Tuning a minibinder against an actinomycete guanosine polyphosphate enzyme

Our target comes from the guanosine polyphosphate pyrophosphohydrolases/synthetases of Actinomycetes.

Target sequence: MNTLSPRLRKAMNTAAWAHRHHVRKGGGIPYVSHLYSVMYLLASVTNDEDVLIAGLLHDTLEDVPEEYNSAQLEADFGPRVRELVEELTKQPLKSWKARADAYLLHLSAGASLEAVLISTADKLHNLMSILDDLEIHGEDLWQRFNAGKEQQIWWYSEVYQISLQRLGFNELNKQLGLCVEKLLKQSA

Starting minibinder: MSRLEKFLSDNEEDVVEYLKKKFPGVSEKEIRKVLEKVKEKNDVKAFLYLMYDTEKGKKVLKKLQ

Here is the predicted structure of the unmutated complex.
Amino acid sequence: MNTLSPRLRKAMNTAAWAHRHHVRKGGGIPYVSHLYSVMYLLASVTNDEDVLIAGLLHDTLEDVPEEYNSAQLEADFGPRVRELVEELTKQPLKSWKARADAYLLHLSAGASLEAVLISTADKLHNLMSILDDLEIHGEDLWQRFNAGKEQQIWWYSEVYQISLQRLGFNELNKQLGLCVEKLLKQSA
Amino acid sequence: MSRLEKFLSDNEEDVVEYLKKKFPGVSEKEIRKVLEKVKEKNDVKAFLYLMYDTEKGKKVLKKLQ
Repeated sequence: MNTLSPRLRKAMNTAAWAHRHHVRKGGGIPYVSHLYSVMYLLASVTNDEDVLIAGLLHDTLEDVPEEYNSAQLEADFGPRVRELVEELTKQPLKSWKARADAYLLHLSAGASLEAVLISTADKLHNLMSILDDLEIHGEDLWQRFNAGKEQQIWWYSEVYQISLQRLGFNELNKQLGLCVEKLLKQSA
Repeated sequence: MSRLEKFLSDNEEDVVEYLKKKFPGVSEKEIRKVLEKVKEKNDVKAFLYLMYDTEKGKKVLKKLQ
């Protein structure tokens, strides 16, 4: 059973504080909305509090290392949370495609199953958001993405396939697959 | 083609530049030699050490140079 423990509340506040100047693409919504949604999705399939906290904080080392670094992360939440967040942090390669390819290679072969689960929840929420935005704004949405529509379809399809391979069927990758199918139908 | 082989085929120059910064005592020639060996053997574990684990990455560079 998942409870809103003091430790989990601390992590939620840390995520909100660390990302306080950060907004979602296109909409101006505070970034923490995404992080809480990821934690909510993870809570539906696991009781592992370290996984929930790593989900909340998974973008800190990538997006706001000056506000919240790996030493602070370990001191606040322990080495397992720090390791999970590090597994989910893209390496600083130059191009989006290189960072995405390295991420997928690591996810398929090197990442822990817990990191794969967090990545699944993260990409599910992102794709849900894309589908919502398509309904509201239509194809103009794709101007937000440097690599365009086809690269986004590729990206979510790859994460979906790796999630199935590593975790087997679960509720999160079932939903991710349905979202990928919906995206592909709108592209036809 | 393996995921590693495709990745290196598409991204070799970005990877070389990254590893040069990560392992500054190692020449570009040595880095390319190690990457070719990792690619030939499809040694995904060694490659992931280079990309994600500095201490084990140093051992990979010493072993395969």

Every structure and every change in binding here is a prediction, not a measurement.

We begin with the starting design as our template, meaning the best design so far, and try p.Asp14Gln. Asp14, in the binder's first helix, rests against the target's Ala98. The result is probably a worse binder, so the template stays. The variant has no reliable pose, and we can only suspect that the aspartate's charge or shorter reach matters.

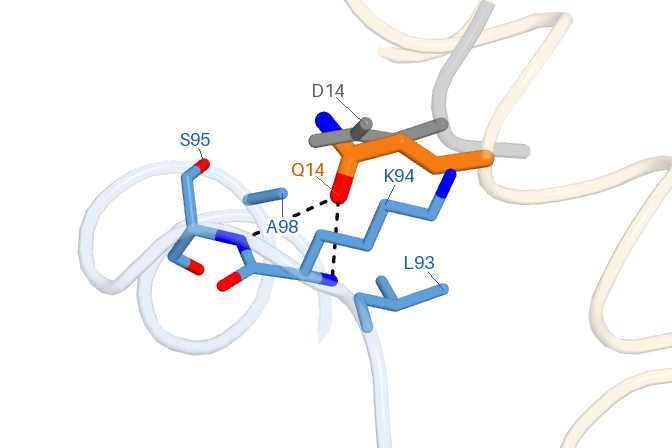
Here is p.Asp14Gln near target Leu93, Lys94, Ser95 and Ala98, with the old side chain gray, the new one orange and the target's residues blue. Throughout, dashed lines are the polar contacts of just the one model drawn; the text follows the consensus of the predictions, so the two can differ.

One helical turn earlier, we try p.Asn11Pro. The binder's Asn11 lies against target Ala98 and hydrogen-bonds to Asp101. This substitution lowers predicted affinity, and we leave it behind. Again the binder cannot be placed with confidence. Proline cannot donate that hydrogen bond and tends to distort a helix, so either effect could be responsible.

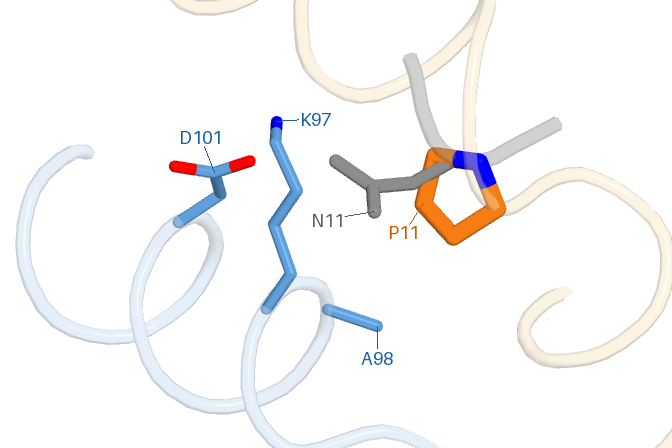
We see p.Asn11Pro with target Lys97, Ala98 and Asp101.

Now to the third helix and p.Tyr52Arg. The binder's Tyr52 presses against target Gln91 and His106 and hydrogen-bonds to the backbone of Ala102. The predicted call is a loss, and the template is unchanged. No dependable pose emerges, so we cannot say what the arginine touches or why it fares badly here.

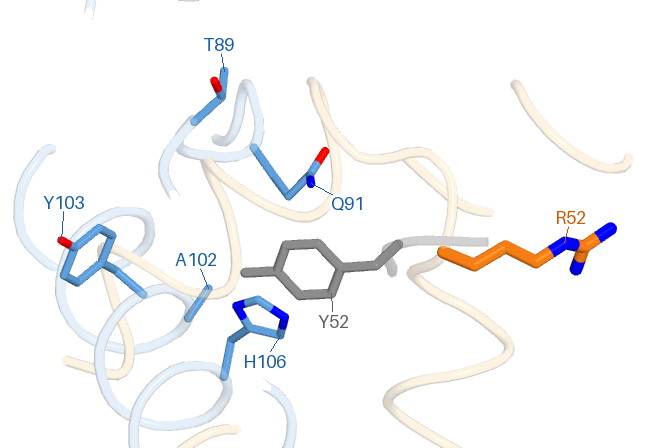
The p.Tyr52Arg variant is laid onto the earlier design's pose, beside target Gln91, Ala102 and His106.

Next comes p.Phe7Tyr. Phe7, in the binder's first helix, sits against Asp101 and Ala102 on a target helix. The computed verdict is far worse, so we keep phenylalanine. The pose is uncertain, but the only chemical difference is a hydroxyl. Perhaps there is no room for it, or it is buried without a hydrogen-bonding partner.

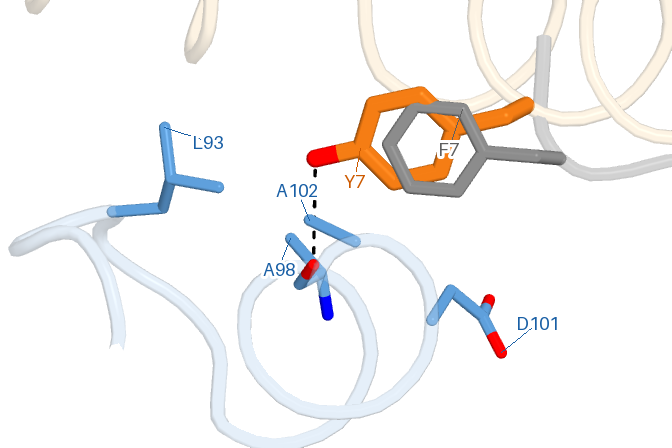
This is p.Phe7Tyr among target Leu93, Ala98, Asp101 and Ala102.

Let's look at p.Arg3His. Near the start of the binder's first helix, Arg3 leans on target Leu105 and forms a salt bridge with Glu158. The prediction is reduced binding, and arginine stays. His3 makes no lasting contact with the target. Being shorter and mostly uncharged, it probably cannot replace the salt bridge, and new packing by the binder's Phe7, Asp14 and Leu48 does not appear to compensate.

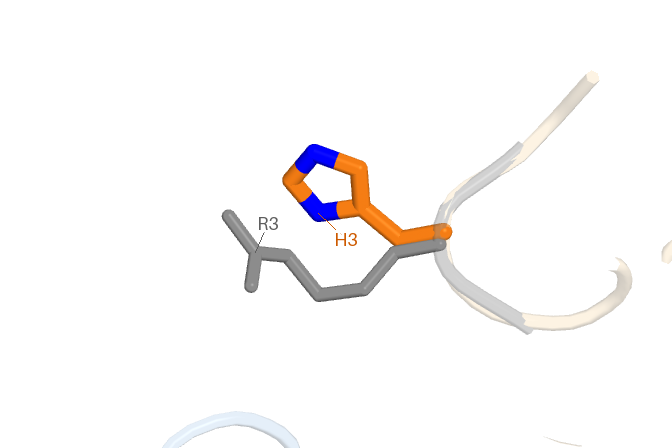
For p.Arg3His, the old binder is laid onto the new pose, with no target residue near enough to draw.

Further along that helix, we try p.Tyr18Phe. The binder's Tyr18 lies across a target loop, touching Gln91, Pro92 and Leu93 and hydrogen-bonding to Gln91. This variant should bind more tightly than the template, and it takes over that role. Phe18 gives up the hydrogen bond but keeps the packing. Meanwhile, binder Phe7 reaches target Ala98, and binder Asp14 gains contact with Leu93 and a hydrogen bond to the Lys94 backbone. Plausibly, removing the hydroxyl lets the helix settle better against the loop.

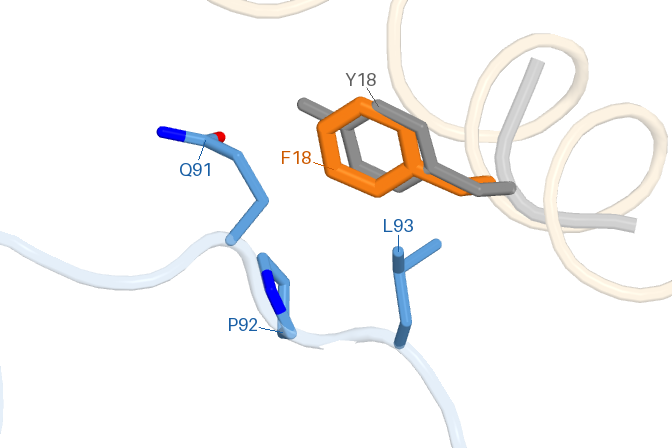
Here p.Tyr18Phe faces target Gln91, Pro92 and Leu93.

On this template we make p.Tyr52Arg + p.Thr54Glu. The binder's Tyr52 now rests on target Gln91 and His106, while Thr54, in the fourth helix, has no stable target contact. The pair probably makes a better binder, and both substitutions go forward. Arg52 keeps that packing and adds a hydrogen bond to the backbone of target Glu86, although binder Met51 loses touch with Gln91. Glu54 stays off the interface. The new bond may help, but remember that arginine alone was predicted to hurt the starting design. The difference could lie in Phe18, Glu54 or both.

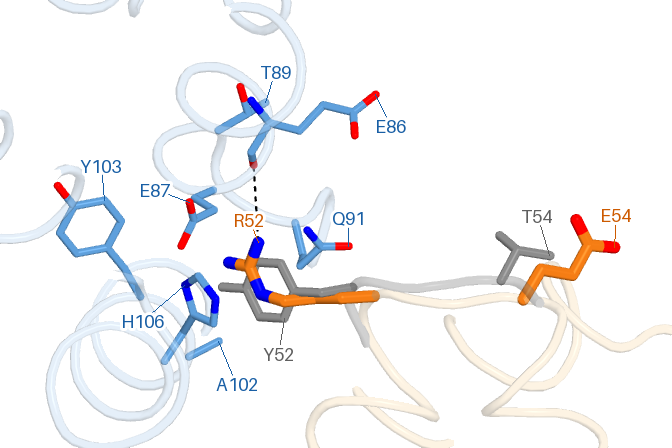
The view of p.Tyr52Arg + p.Thr54Glu includes target Glu86, Glu87, Gln91 and His106.

We return to the first helix for p.Asp14Phe. In the current template, the binder's Asp14 lies against target Lys94. Predicted affinity drops sharply, so the template stands. Phe14 settles on target Leu93, but binder Phe18 loses Pro92 and Leu93, and binder Asn11 loses Ala98. The bulky ring seems to displace its neighbours from the target, a cost that fresh contacts from the binder's Arg3 and Val44 do not cover.

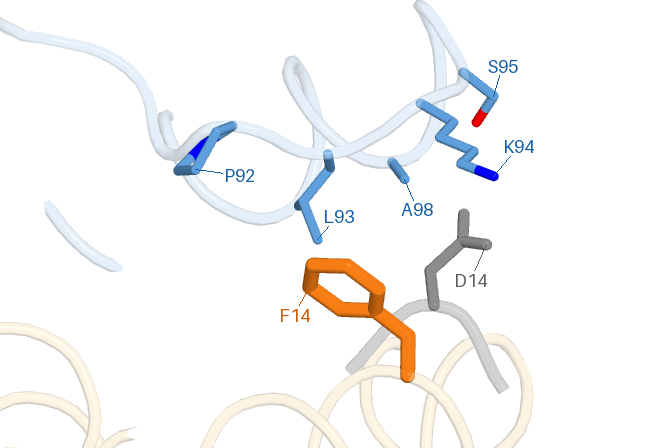
We see p.Asp14Phe beside target Pro92, Leu93, Lys94, Ser95 and Ala98.

The next trial is p.Asp14Pro + p.Leu48Asn. Binder Asp14 touches target Lys94, and Leu48, in the third helix, sits against target His106 and Ala109. The call is a large predicted loss, and neither is kept. Pro14 only grazes Leu93, and Asn48 only brushes His106 and Gly110, though the binder's Phe7 and Val44 pick up some packing. Proline may disturb the helix, and polar asparagine may be a poor stand-in for leucine's hydrophobic surface. We cannot divide the blame.

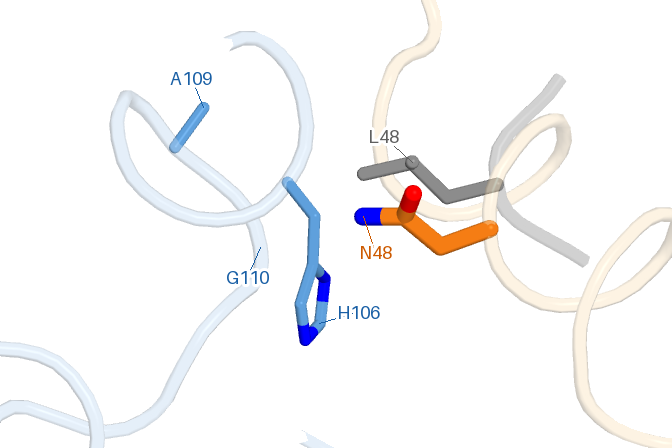
This shows p.Leu48Asn with target His106, Ala109 and Gly110.

What about p.Asp14Arg? It reverses the charge of the binder residue lying against target Lys94. The computed call is worse, and aspartate remains. Arg14 skims Leu93, Lys94, Ser95 and Ala98 without packing firmly. A positive charge beside a lysine may be unwelcome. Since glutamine and phenylalanine also fare poorly, the broader inference is that this spot suits something short and acidic.

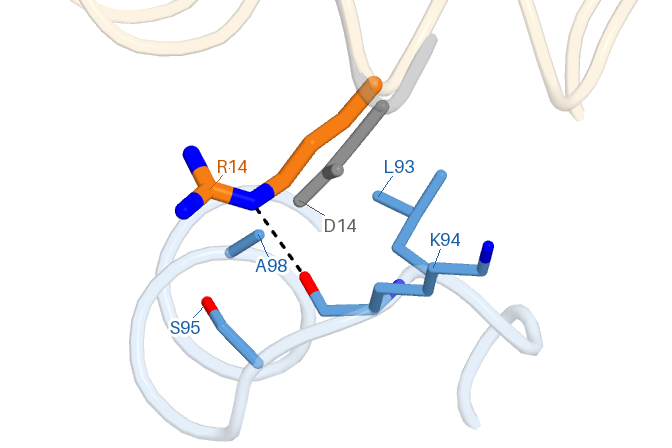
Here is p.Asp14Arg alongside target Leu93, Lys94, Ser95 and Ala98.

Consider p.Arg3Leu, which replaces the binder arginine that contacts target Leu105 and pairs with Glu158. We get a prediction of reduced binding, and the template holds. Leu3 makes only glancing contact with Leu105 and Ser108. One leucine might seem a natural partner for another, but this one packs loosely and offers Glu158 no charge, which likely explains the result.

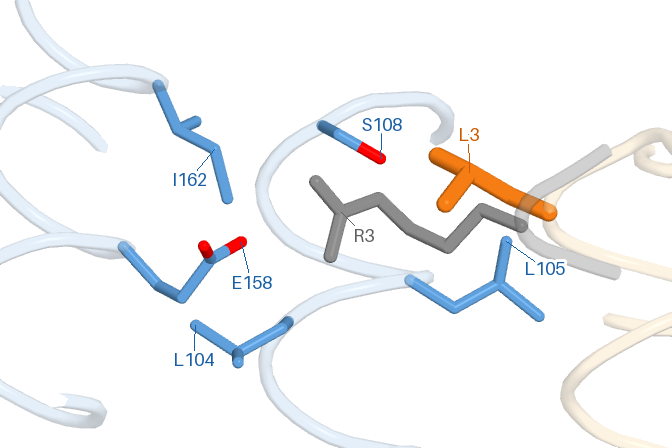
We see p.Arg3Leu near target Leu105, Ser108 and Glu158.

At the same position we try p.Arg3Tyr, again replacing the binder's partner for target Leu105 and Glu158. This variant should bind less tightly than the template, so we set it aside. Tyr3 does pack against Leu105, and it hydrogen-bonds to both the side chain and the backbone of Asp101. Binder Asp10 even escapes its like-charge encounter with Asp101. Still, histidine, leucine and tyrosine all forfeit the Glu158 salt bridge, and that is the likeliest common cause.

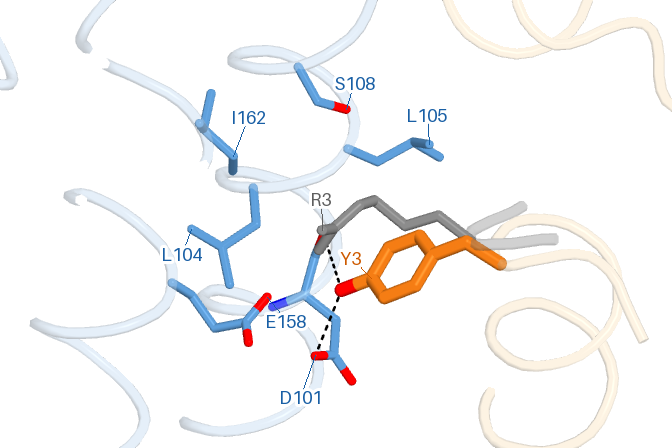
This is p.Arg3Tyr with target Asp101, Leu105 and Glu158.

Now take p.Val15Ile + p.Arg52Tyr. Val15, in the binder's first helix, just brushes target Leu93, while Arg52 contacts Gln91 and His106 and bonds to the Glu86 backbone. This is probably a worse binder, and we keep neither substitution. Ile15 still only grazes Leu93. Tyr52 keeps the packing but trades the Glu86 bond for one to the Ala102 backbone. Elsewhere, binder Met51 regains Gln91 and binder Val44 loses Leu105. The result is consistent with arginine suiting this template, but the isoleucine could also be responsible.

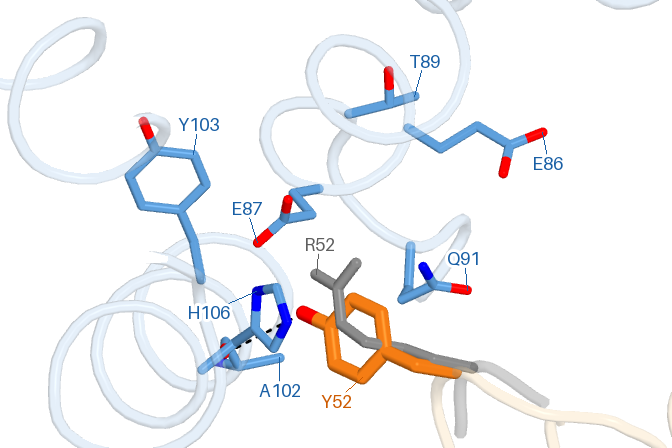
Here p.Arg52Tyr appears with target Glu86, Gln91, Ala102 and His106.

In the binder's third helix we try p.Phe47Leu, where Phe47 rests on target Leu105. The substitution raises predicted affinity, giving us a new template. Leu47 keeps that contact, and binder Phe7 now reaches Leu105 too. The binder's Asp10 gains a salt bridge to target Lys97, and its Asp14 a hydrogen bond to Ser95. The smaller side chain may leave room for the first helix to seat itself more snugly.

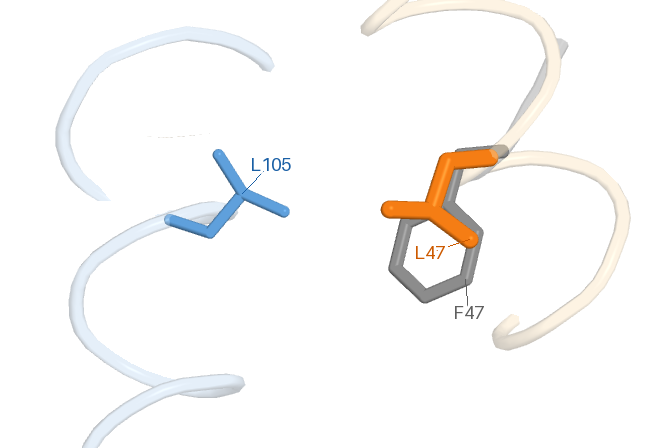
We see p.Phe47Leu against target Leu105.

We turn to p.Lys59Glu. Lys59, in the binder's fourth helix, makes no sustained contact with the target. The predicted call is essentially no change, so the template stays. Glu59 is likewise off the interface, which probably explains why reversing the charge matters so little. Binder Lys6 comes close to the like-charged target Lys97, with no evident cost.

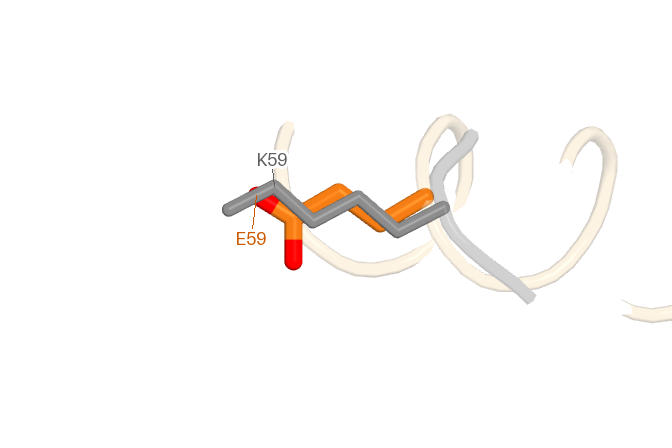
This is p.Lys59Glu, with no target residue close enough to be drawn.

Our best design, then, carries p.Tyr18Phe + p.Phe47Leu + p.Tyr52Arg + p.Thr54Glu. It is predicted to bind far better than the starting design, and its interface is modelled with confidence.

Final sequence: MSRLEKFLSDNEEDVVEFLKKKFPGVSEKEIRKVLEKVKEKNDVKALLYLMRDEEKGKKVLKKLQ

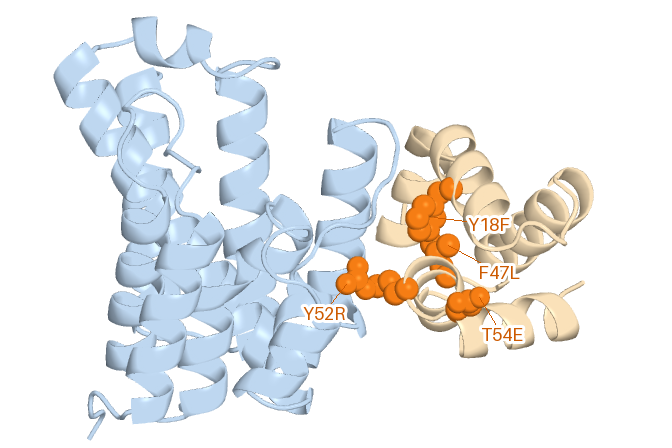
The whole final complex shows the target in pale blue, the binder in pale orange and the side chains that differ from the start as orange spheres.

So what does this target want? The predictions favor hydrophobic cover for its Leu105, supplied by the binder's Phe7, Val44, Leu47 and Leu48, with leucine preferred to phenylalanine at position 47. They favor nonpolar packing on the target loop too, with binder Phe18 across Gln91, Pro92 and Leu93, and binder Met51 on Leu93.

Around that packing, they favor particular polar side chains. Binder Arg3 supplies a long, positive partner for target Glu158. Binder Asp10 pairs with Lys97, Asn11 bonds to Asp101, and the short, acidic Asp14 bonds to Ser95. Binder Arg52 hydrogen-bonds to target His106 and the backbone of Glu86 and Glu87, though its support comes only from designs that also carry Phe18 and Glu54.

The predictions argue against hydroxyls on the binder's rings at positions 7 and 18, against losing the charge at 3, and against larger side chains at 14. They also discourage proline in the first helix and, less certainly, a polar residue at 48.